The starting design is a 91-residue helical minibinder aimed at the bacterial copper chaperone CopZ. Nothing here rests on a binding experiment: every structure and outcome is computed.

Target sequence: MENVVLQVQGMSCNHCVQAIEKAVGNLEGVTSVKVRLSEAEVDVAYDSTKVTVEAIKETIDDQGYDVE

Starting design: SEEEERRLVRAIQENIRRNQRAVERFRRLLDGGRESRARLEKLLRKQFAQHQNILIAIQMVDPGNPAVPEMLAALEKLKALLEEFQRRIDQ

This is the structural model for those sequences.
């Protein structure tokens, strides 16, 4: 099990928090997702044998946010 | 609360400014003619998603807030540009 904290810009309200948590949480291998809106962070716990950080980043990018 | 509303409005305004800059960068890529169609389509999809996310956030602001009309006008202008860019890619 691995943990990554991603810096994500463009998150402005609780509805986008829920959208990110749903999209990332639906990835096979992701066990938890926590969006910290005021810190512009997305904290993801995942199984690195099932999903990559790159796939997590792409999922967030596809939602319309800028992942650093 | 009033403080929460002010924070939301400022965050939305910043996201509009970020979107404006991203749309301008996209225009330059489109005009330059060196990006593949697949890459341009992917970038444009992201710009539409960013537009939709901002629109949703504006809906959370009190309609009476004086910033709302200005934010909607800016977003309408950006939407029209994105639609023009889509037409250019589709040609």
């Amino acid at each position: 099990m691995e943990n990554v904290v991603l810096q994500v810009q463009g998150m402005s309200c609780n509805h986008c928090v829920q959208a990110i948590e749903k999209a990332v949480g639906n990835l096979e291998g992701v066990t938890s997702v926590k969006v910290r809106l005021s810190e512009a962070e997305v904290d993801v716990a995942y199984d690195s044998t099932k999903v990559t950080v790159e796939a997590i980043k792409e999922t967030i990018d596809d939602q319309g946010y800028d992942v650093e | 609360s009033e403080e929460e509303e002010r924070r939301l409005v400022r965050a939305i305004q910043e996201n509009i400014r970020r979107n404006q800059r991203a749309v301008e960068r996209f225009r330059r890529l489109l005009d330059g003619g060196r990006e593949s169609r697949a890459r341009l389509e992917k970038l444009l999809r992201k710009q539409f998603a960013q537009h939709q996310n901002i629109l949703i956030a504006i809906q959370m602001v009190d309609p009476g807030n004086p910033a709302v009309p200005e934010m909607l006008a800016a977003l309408e202008k950006l939407k029209a540009l994105l639609e023009e860019f889509q037409r250019r890619i589709d040609q």

The binder meets CopZ with two helices. From helix 1, Asn15 hydrogen-bonds to the target's Gly10 backbone and Ser12, while Arg18 lies against target Gln9 and forms a salt bridge with Asp66. From helix 2, Lys42 pairs with target Glu58, and Lys46 with target Asp61 and Asp66. Further along, Gln50 meets target Gly64 and Asp66, Asn53 meets target Gln63 and Tyr65, and Ile56 rests on target His15.

Every substitution is made in the binder. Each variant is built on, and compared with, the best design so far, called the template.

Q: In helix 1, Leu8 grazes target Ser12 and Cys13, Ile12 grazes target Ser12, and Arg18 engages target Gln9 and Asp66. Are p.Leu8Val, p.Ile12Phe and p.Arg18Asn together predicted to damage the interface?

A: Yes, predicted binding suffers greatly, and the variant has no reliable placement on CopZ. Short, neutral asparagine cannot replace the arginine's salt bridge, which may contribute, although the three effects cannot be separated.

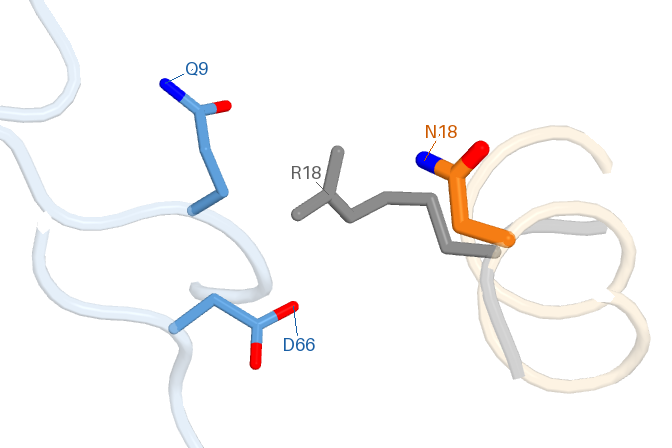
Close-up of p.Arg18Asn laid onto the template's pose, with the old side chain gray, the new one orange, and target Gln9 and Asp66 blue. Dashes in these pictures mark polar contacts in a single prediction; the discussion ignores those that don't recur across predictions.

Q: Glu14, in helix 1, has no lasting contact with the target. Would ordering p.Glu14Lys be expected to give a better binder?

A: No, a much worse one is predicted, with no dependable binding position. Direct contacts do not explain this. Possibly the charge reversal disturbs the binder's own Arg18, one helical turn away.

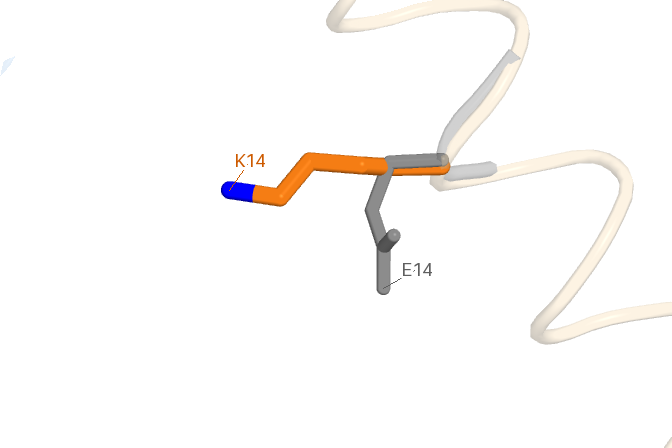
Close-up of p.Glu14Lys laid onto the template's pose, with no target residue near enough to draw.

Q: Arg18 pairs with target Asp66. In helix 2, Ala49 skims target Asp62, Gln63 and Gly64, and Asn53 hydrogen-bonds to the target's Gln63 backbone and Tyr65. Is p.Arg18Leu with p.Ala49Glu and p.Asn53Asp a predicted upgrade?

A: No, it is a large predicted downgrade, and the binder's position becomes uncertain. Removing a positive charge and adding two negative ones probably suits this acidic part of CopZ poorly.

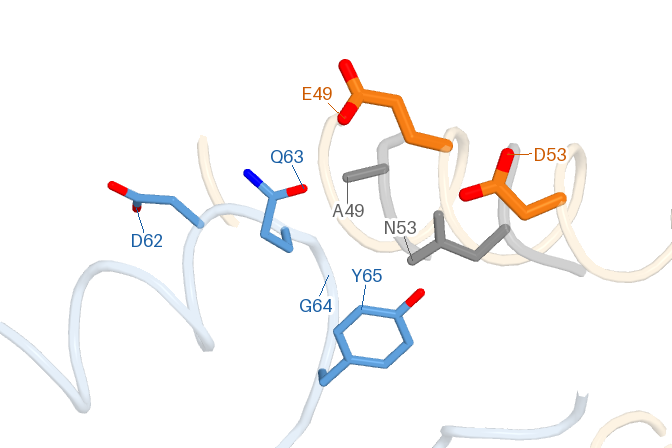
Close-up of p.Asn53Asp and p.Ala49Glu laid onto the template's pose, with target Asp62, Gln63, Gly64 and Tyr65.

Q: Arg18 meets target Gln9 and Asp66, Ala49 lightly touches the target around Gly64, and Ile56 rests on target His15. What is the verdict on p.Arg18Tyr, p.Ala49Leu and p.Ile56Leu: tighter, looser or the same predicted binding?

A: Much looser, as modelled. Tyr18 lies against both of the arginine's partners but offers target Asp66 a hydrogen bond in place of a salt bridge. Leu49 settles on target Gly64 and Leu8 on target Cys13, while Leu56 loses steady contact. Lys46 and Gln50 no longer press against target Gly64, and Lys42 lets go of target Glu58. The new nonpolar contacts apparently cannot repay these losses.

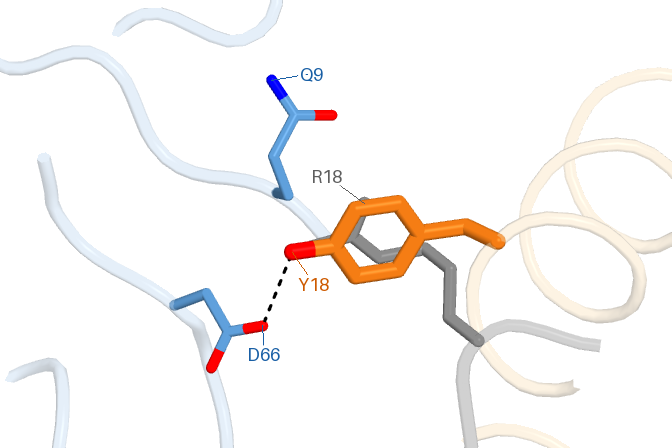
Close-up of p.Arg18Tyr with target Gln9 and Asp66.

Q: Glu2, at the start of helix 1, makes no regular target contact. If the p.Glu2Pro variant were built, would it be expected to beat the template?

A: Most likely, yes: predicted binding improves, and this becomes the template. Pro2 has no steady contact either, but Gln50 gains a hydrogen bond to the target's Gly64 backbone. Proline often suits a helix's first turn, so the benefit may be indirect.

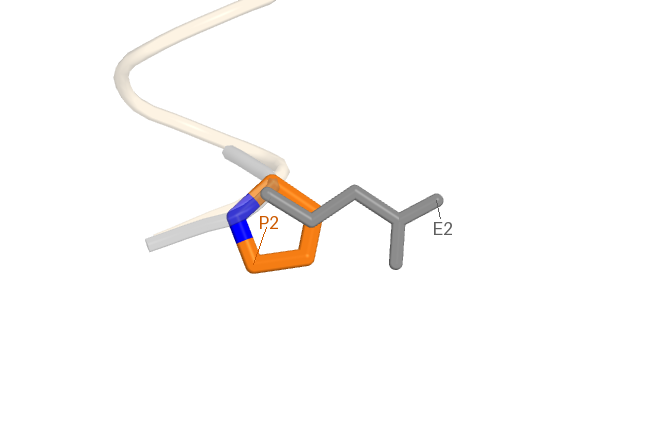
Close-up of p.Glu2Pro, with no target residue near enough to draw.

Q: Asn15 hydrogen-bonds to target Gly10 and Ser12, Lys42 now pairs with target Glu58 and Asp62, and Met60 in helix 2 leans on target Cys13 and His15. Which way does predicted binding move with p.Asn15Glu, p.Lys42Leu and p.Met60Gln?

A: Sharply downward, with no trustworthy bound arrangement predicted. Each substitution could contribute: glutamate lacks the amide's hydrogen-bond donor, leucine cannot form salt bridges, and glutamine makes a nonpolar contact polar.

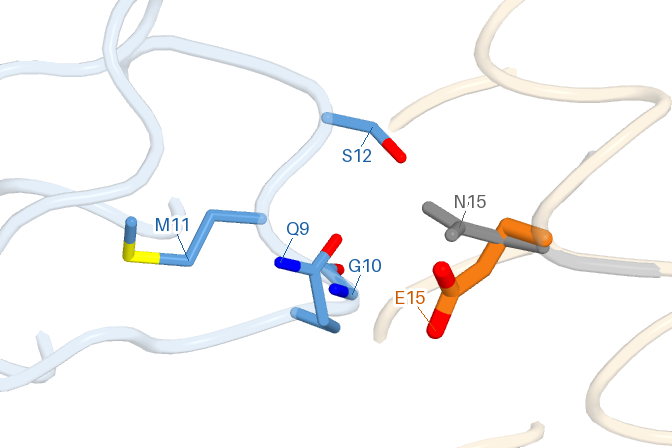
Close-up of p.Asn15Glu laid onto the template's pose, with target Gln9, Gly10, Met11 and Ser12.

Q: Leu8 sits against target Ser12, Asn53 bonds to target Gln63 and Tyr65, and Ile56 touches target His15. Do p.Leu8Tyr, p.Asn53Ile and p.Ile56Ser harm the modelled interface?

A: Yes, predicted binding suffers badly, and the new contacts cannot be assigned reliably. Isoleucine cannot make the asparagine's side-chain hydrogen bonds, serine offers little nonpolar surface, and tyrosine adds bulk. Any of these might matter.

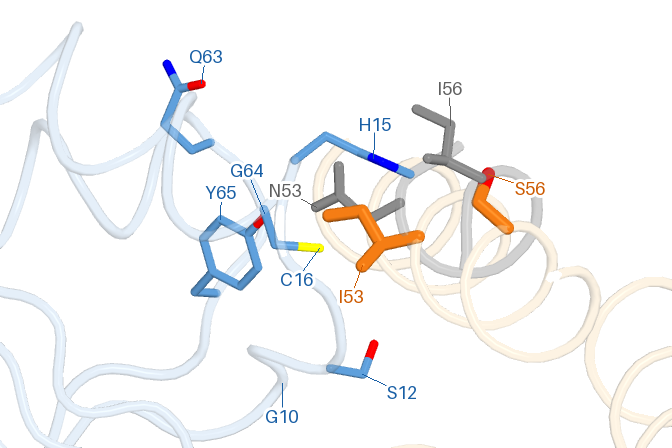
Close-up of p.Asn53Ile and p.Ile56Ser, with target residues including His15, Cys16, Gln63 and Tyr65.

Q: Leu8 contacts target Ser12, Lys42 bridges to target Glu58 and Asp62, and Asn53 holds target Gln63 and Tyr65. Would p.Leu8Asn, p.Lys42Arg and p.Asn53Met be expected to deliver a better binder?

A: No, the prediction is a far worse binder without a settled position. Arginine keeps the positive charge, so suspicion falls more on losing the Asn53 amide or the nonpolar Leu8, though neither is isolated here.

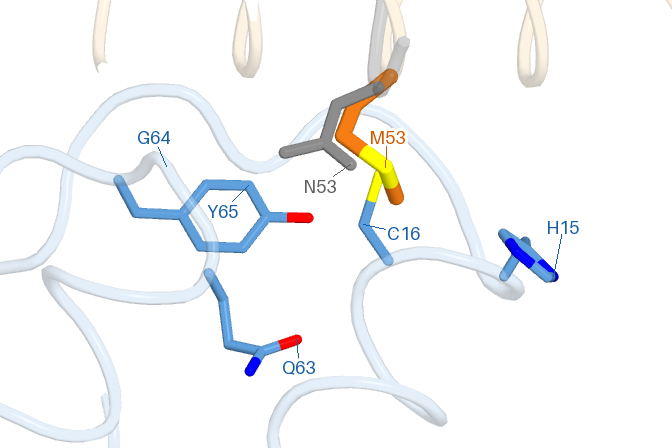
Close-up of p.Asn53Met with target His15, Cys16, Gln63, Gly64 and Tyr65.

Q: Asn19 in helix 1, and Arg39 and Ile54 in helix 2, have no consistent target partners. Do p.Asn19Glu, p.Arg39Glu and p.Ile54Leu upgrade predicted binding?

A: Yes, this is a predicted upgrade, and all three join Pro2 in the template. Neither glutamate engages the target, while Leu54 just brushes target Ser12. Leu8 gains contact with target Cys13, but Lys42 loses its bridge to target Asp62 and Gln50 its bond to the target's Gly64 backbone. These mixed changes do not clearly explain the gain.

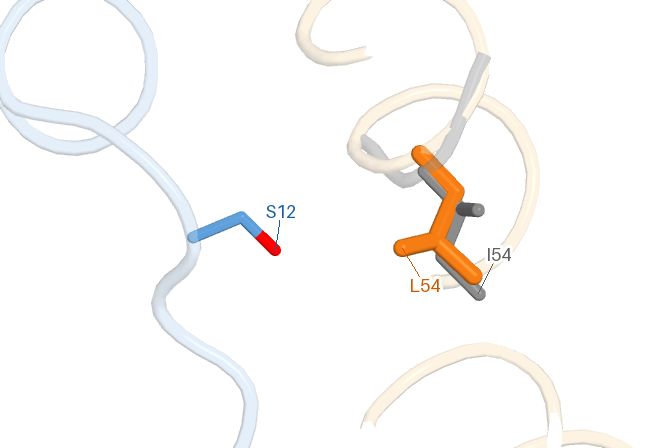
Close-up of p.Ile54Leu with target Ser12.

Q: Arg17, in helix 1, holds no steady contact with CopZ. Is binding with p.Arg17Ala modelled as tighter, looser or the same?

A: About the same in the prediction, so the template keeps Arg17. Ala17 also lacks a target partner, suggesting that this side chain contributes little despite sitting next to Arg18.

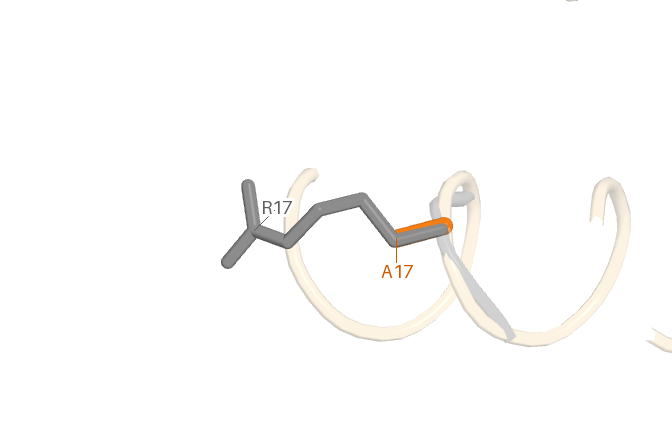
Close-up of p.Arg17Ala, with no target residue near enough to draw.

Q: Glu14 in helix 1, Glu35 in a loop and Leu81 in helix 3 all lack stable target contacts. Would a variant carrying p.Glu14Lys, p.Glu35Leu and p.Leu81Gln be expected to beat the template?

A: Probably not; it is predicted to fall far short, with no convincing placement. Since p.Glu14Lys was damaging alone, it may be enough to explain this. A polar Gln81 might also weaken the binder's fold.

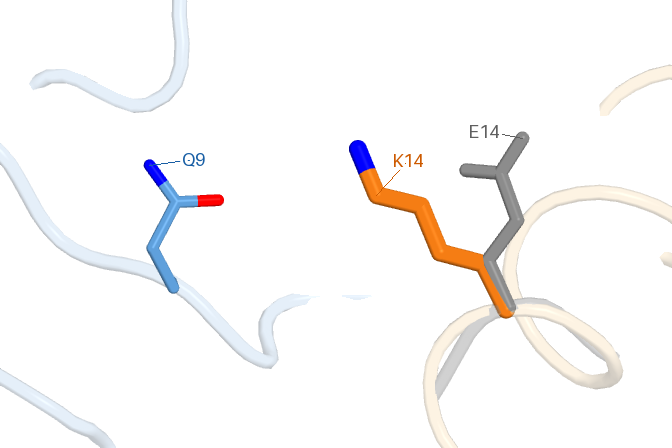
Close-up of p.Glu14Lys laid onto the template's pose, with target Gln9.

Q: Gln50, in helix 2, lies against target Gly64. In which direction, if any, does p.Gln50Thr shift predicted binding?

A: There is no appreciable predicted shift, and Gln50 stays. Thr50 hydrogen-bonds to the target's Gly64 backbone, so a smaller polar residue seems to trade one contact for another of similar value.

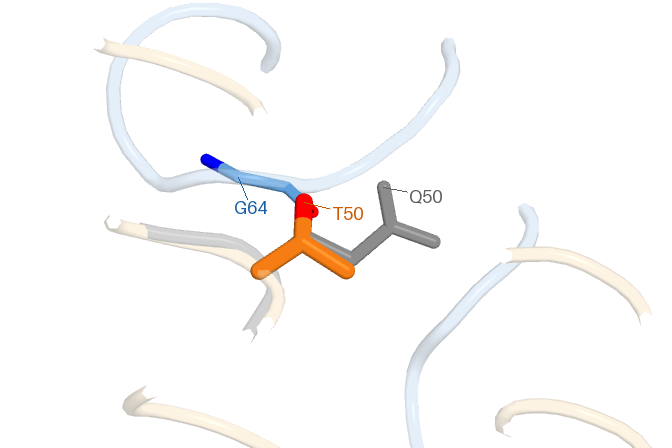
Close-up of p.Gln50Thr with target Gly64.

Q: Asn53 hydrogen-bonds to the target's Gln63 backbone and Tyr65, and also rests against that tyrosine. Is p.Asn53Leu predicted to damage the interface?

A: Yes, predicted binding suffers severely, and no reliable complex emerges. Leucine is close to asparagine in size and shape, but its side chain cannot hydrogen-bond. This single substitution therefore points to the amide, in keeping with the earlier variants carrying aspartate, isoleucine or methionine here, all of which lack its donor group.

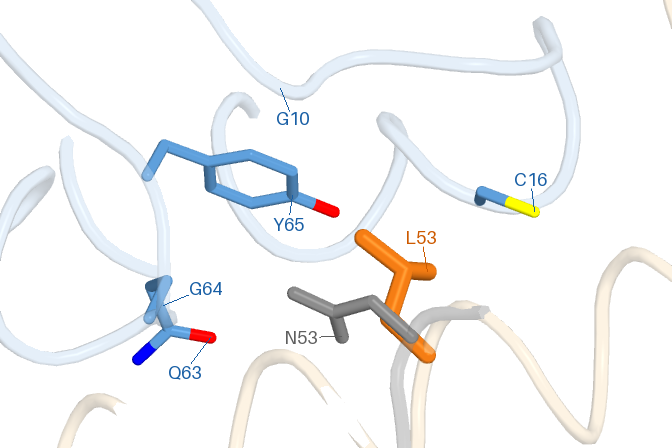
Close-up of p.Asn53Leu laid onto the template's pose, with target Gly10, Cys16, Gln63, Gly64 and Tyr65.

Q: Lys46 forms salt bridges with target Asp61 and Asp66, lies along Gly64 and bonds to the Tyr65 backbone. Ala49 skims target Asp62 through Gly64, and Met60 touches target His15. Would ordering p.Lys46Asn with p.Ala49Leu and p.Met60Ala give a better predicted binder?

A: No, a far worse one is predicted, and its placement is unclear. Asparagine has neither the charge nor the reach of lysine, making that loss a plausible cause. However, Leu49 and the removal of Met60 each appeared in earlier unfavorable variants too.

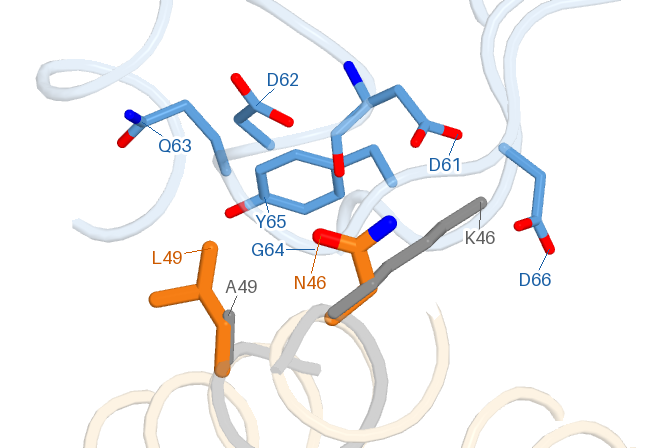
Close-up of p.Lys46Asn and p.Ala49Leu laid onto the template's pose, with target Asp61 through Asp66.

Q: Gly32 in helix 1, Glu35 in the following loop and Gln47 in helix 2 make no persistent target contacts. Are p.Gly32Ala, p.Glu35Leu and p.Gln47His a predicted upgrade on the template?

A: Yes, predicted binding improves, and all three are carried forward. None engages the target steadily, but Lys42 regains its bridge to target Asp62, and Gln50 bonds to the target's Gly10 backbone. Alanine favors helices more than glycine does and may steady the fold, though no single substitution can be credited. Leu35 is evidently tolerated in this company.

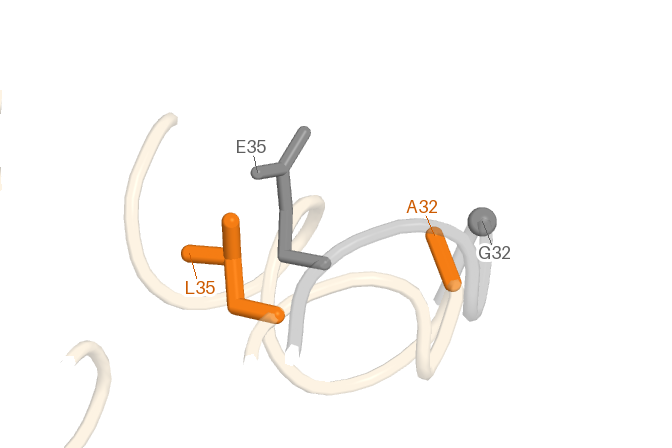
Close-up of p.Gly32Ala and p.Glu35Leu, with no target residue near enough to draw.

Q: Leu8 in helix 1 and Ala57 in helix 2 both rest on target Cys13. Asn15 hydrogen-bonds to the target's Ser12 and its Gly10 and Met11 backbone. Do p.Leu8Lys, p.Asn15His and p.Ala57Leu make predicted binding tighter, looser or the same?

A: Far looser, by prediction, with no well-defined bound position. Histidine and leucine may crowd this target loop, while lysine brings a charge to a previously nonpolar contact.

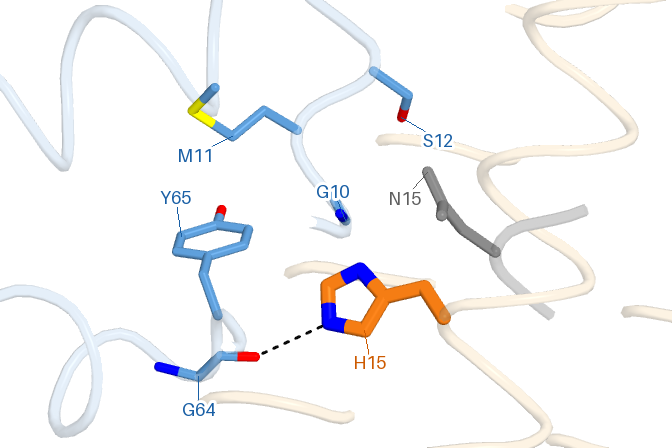
Close-up of p.Asn15His with target Gly10, Met11, Ser12, Gly64 and Tyr65.

Q: Ala57 sits against target Cys13. If p.Ala57Ile were built alone, would it be expected to outdo the template?

A: Probably not; it falls far short in the prediction and cannot be placed with confidence. Both residues are nonpolar, so size is the likely problem. Room for little more than a methyl group would also fit the result for the variant containing Leu57.

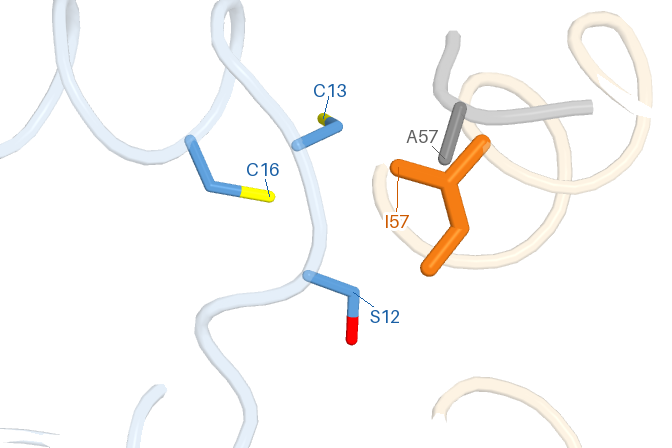
Close-up of p.Ala57Ile with target Ser12, Cys13 and Cys16.

Q: Leu54, in helix 2, makes only glancing contact with target Ser12. Which way does p.Leu54His take predicted binding?

A: Steeply downward, as computed. His54 has no steady target partner. Gln50 exchanges its backbone bond at target Gly10 for one at Gly64, Asn15 loses its bond to target Met11, and Lys42 loses target Asp62. An aliphatic residue here, whether isoleucine or leucine, may help position the binder's contact helices in a way that polar histidine cannot.

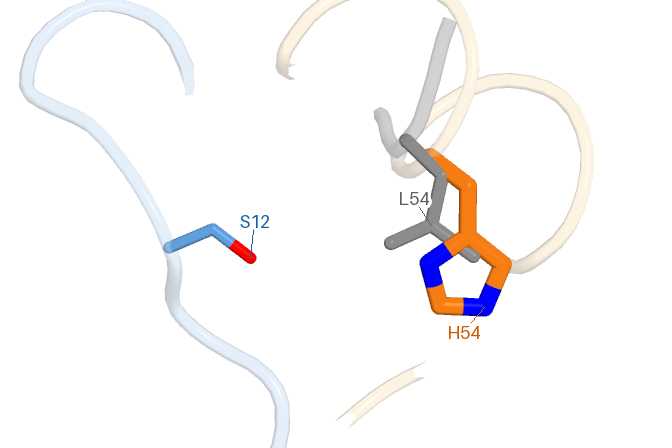
Close-up of p.Leu54His with target Ser12.

The best design overall carries p.Glu2Pro, p.Asn19Glu, p.Gly32Ala, p.Glu35Leu, p.Arg39Glu, p.Gln47His and p.Ile54Leu. It is predicted to be a far better binder than the start, and its interface is modelled with confidence.

Final design: SPEEERRLVRAIQENIRREQRAVERFRRLLDAGRLSRAELEKLLRKHFAQHQNLLIAIQMVDPGNPAVPEMLAALEKLKALLEEFQRRIDQ

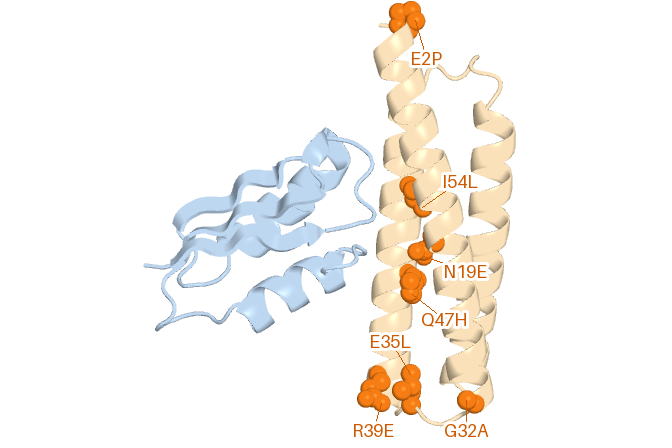
The whole final complex, with the target pale blue, the binder pale orange, and side chains that differ from the start as orange spheres.

Against CopZ, the predictions favor positive side chains facing the acidic patch: binder Arg18 for target Asp66, Lys42 for target Glu58 and Asp62, and Lys46 for target Asp61 and Asp66. They also favor small amides facing exposed backbone, with Asn15 at the target's Gly10 to Ser12 loop and Asn53 at target Gln63 and Tyr65. Of these five positions, only 53 is tested alone, so its case is the firmest. Binder position 50 accepts either glutamine or threonine.

Near the target's cysteines, the favored surface is nonpolar and closely fitted, with Leu8 and a small Ala57 against target Cys13 and Ile56 against target Cys16. The predictions argue against stripping the positive charges, adding acidic residues opposite the acidic patch, replacing Asn53 with a nonpolar residue, enlarging Ala57, or placing lysine at binder position 14 or histidine at 54. They favor keeping the main contact residues intact and refining the positions around them, which is where every predicted gain here arises.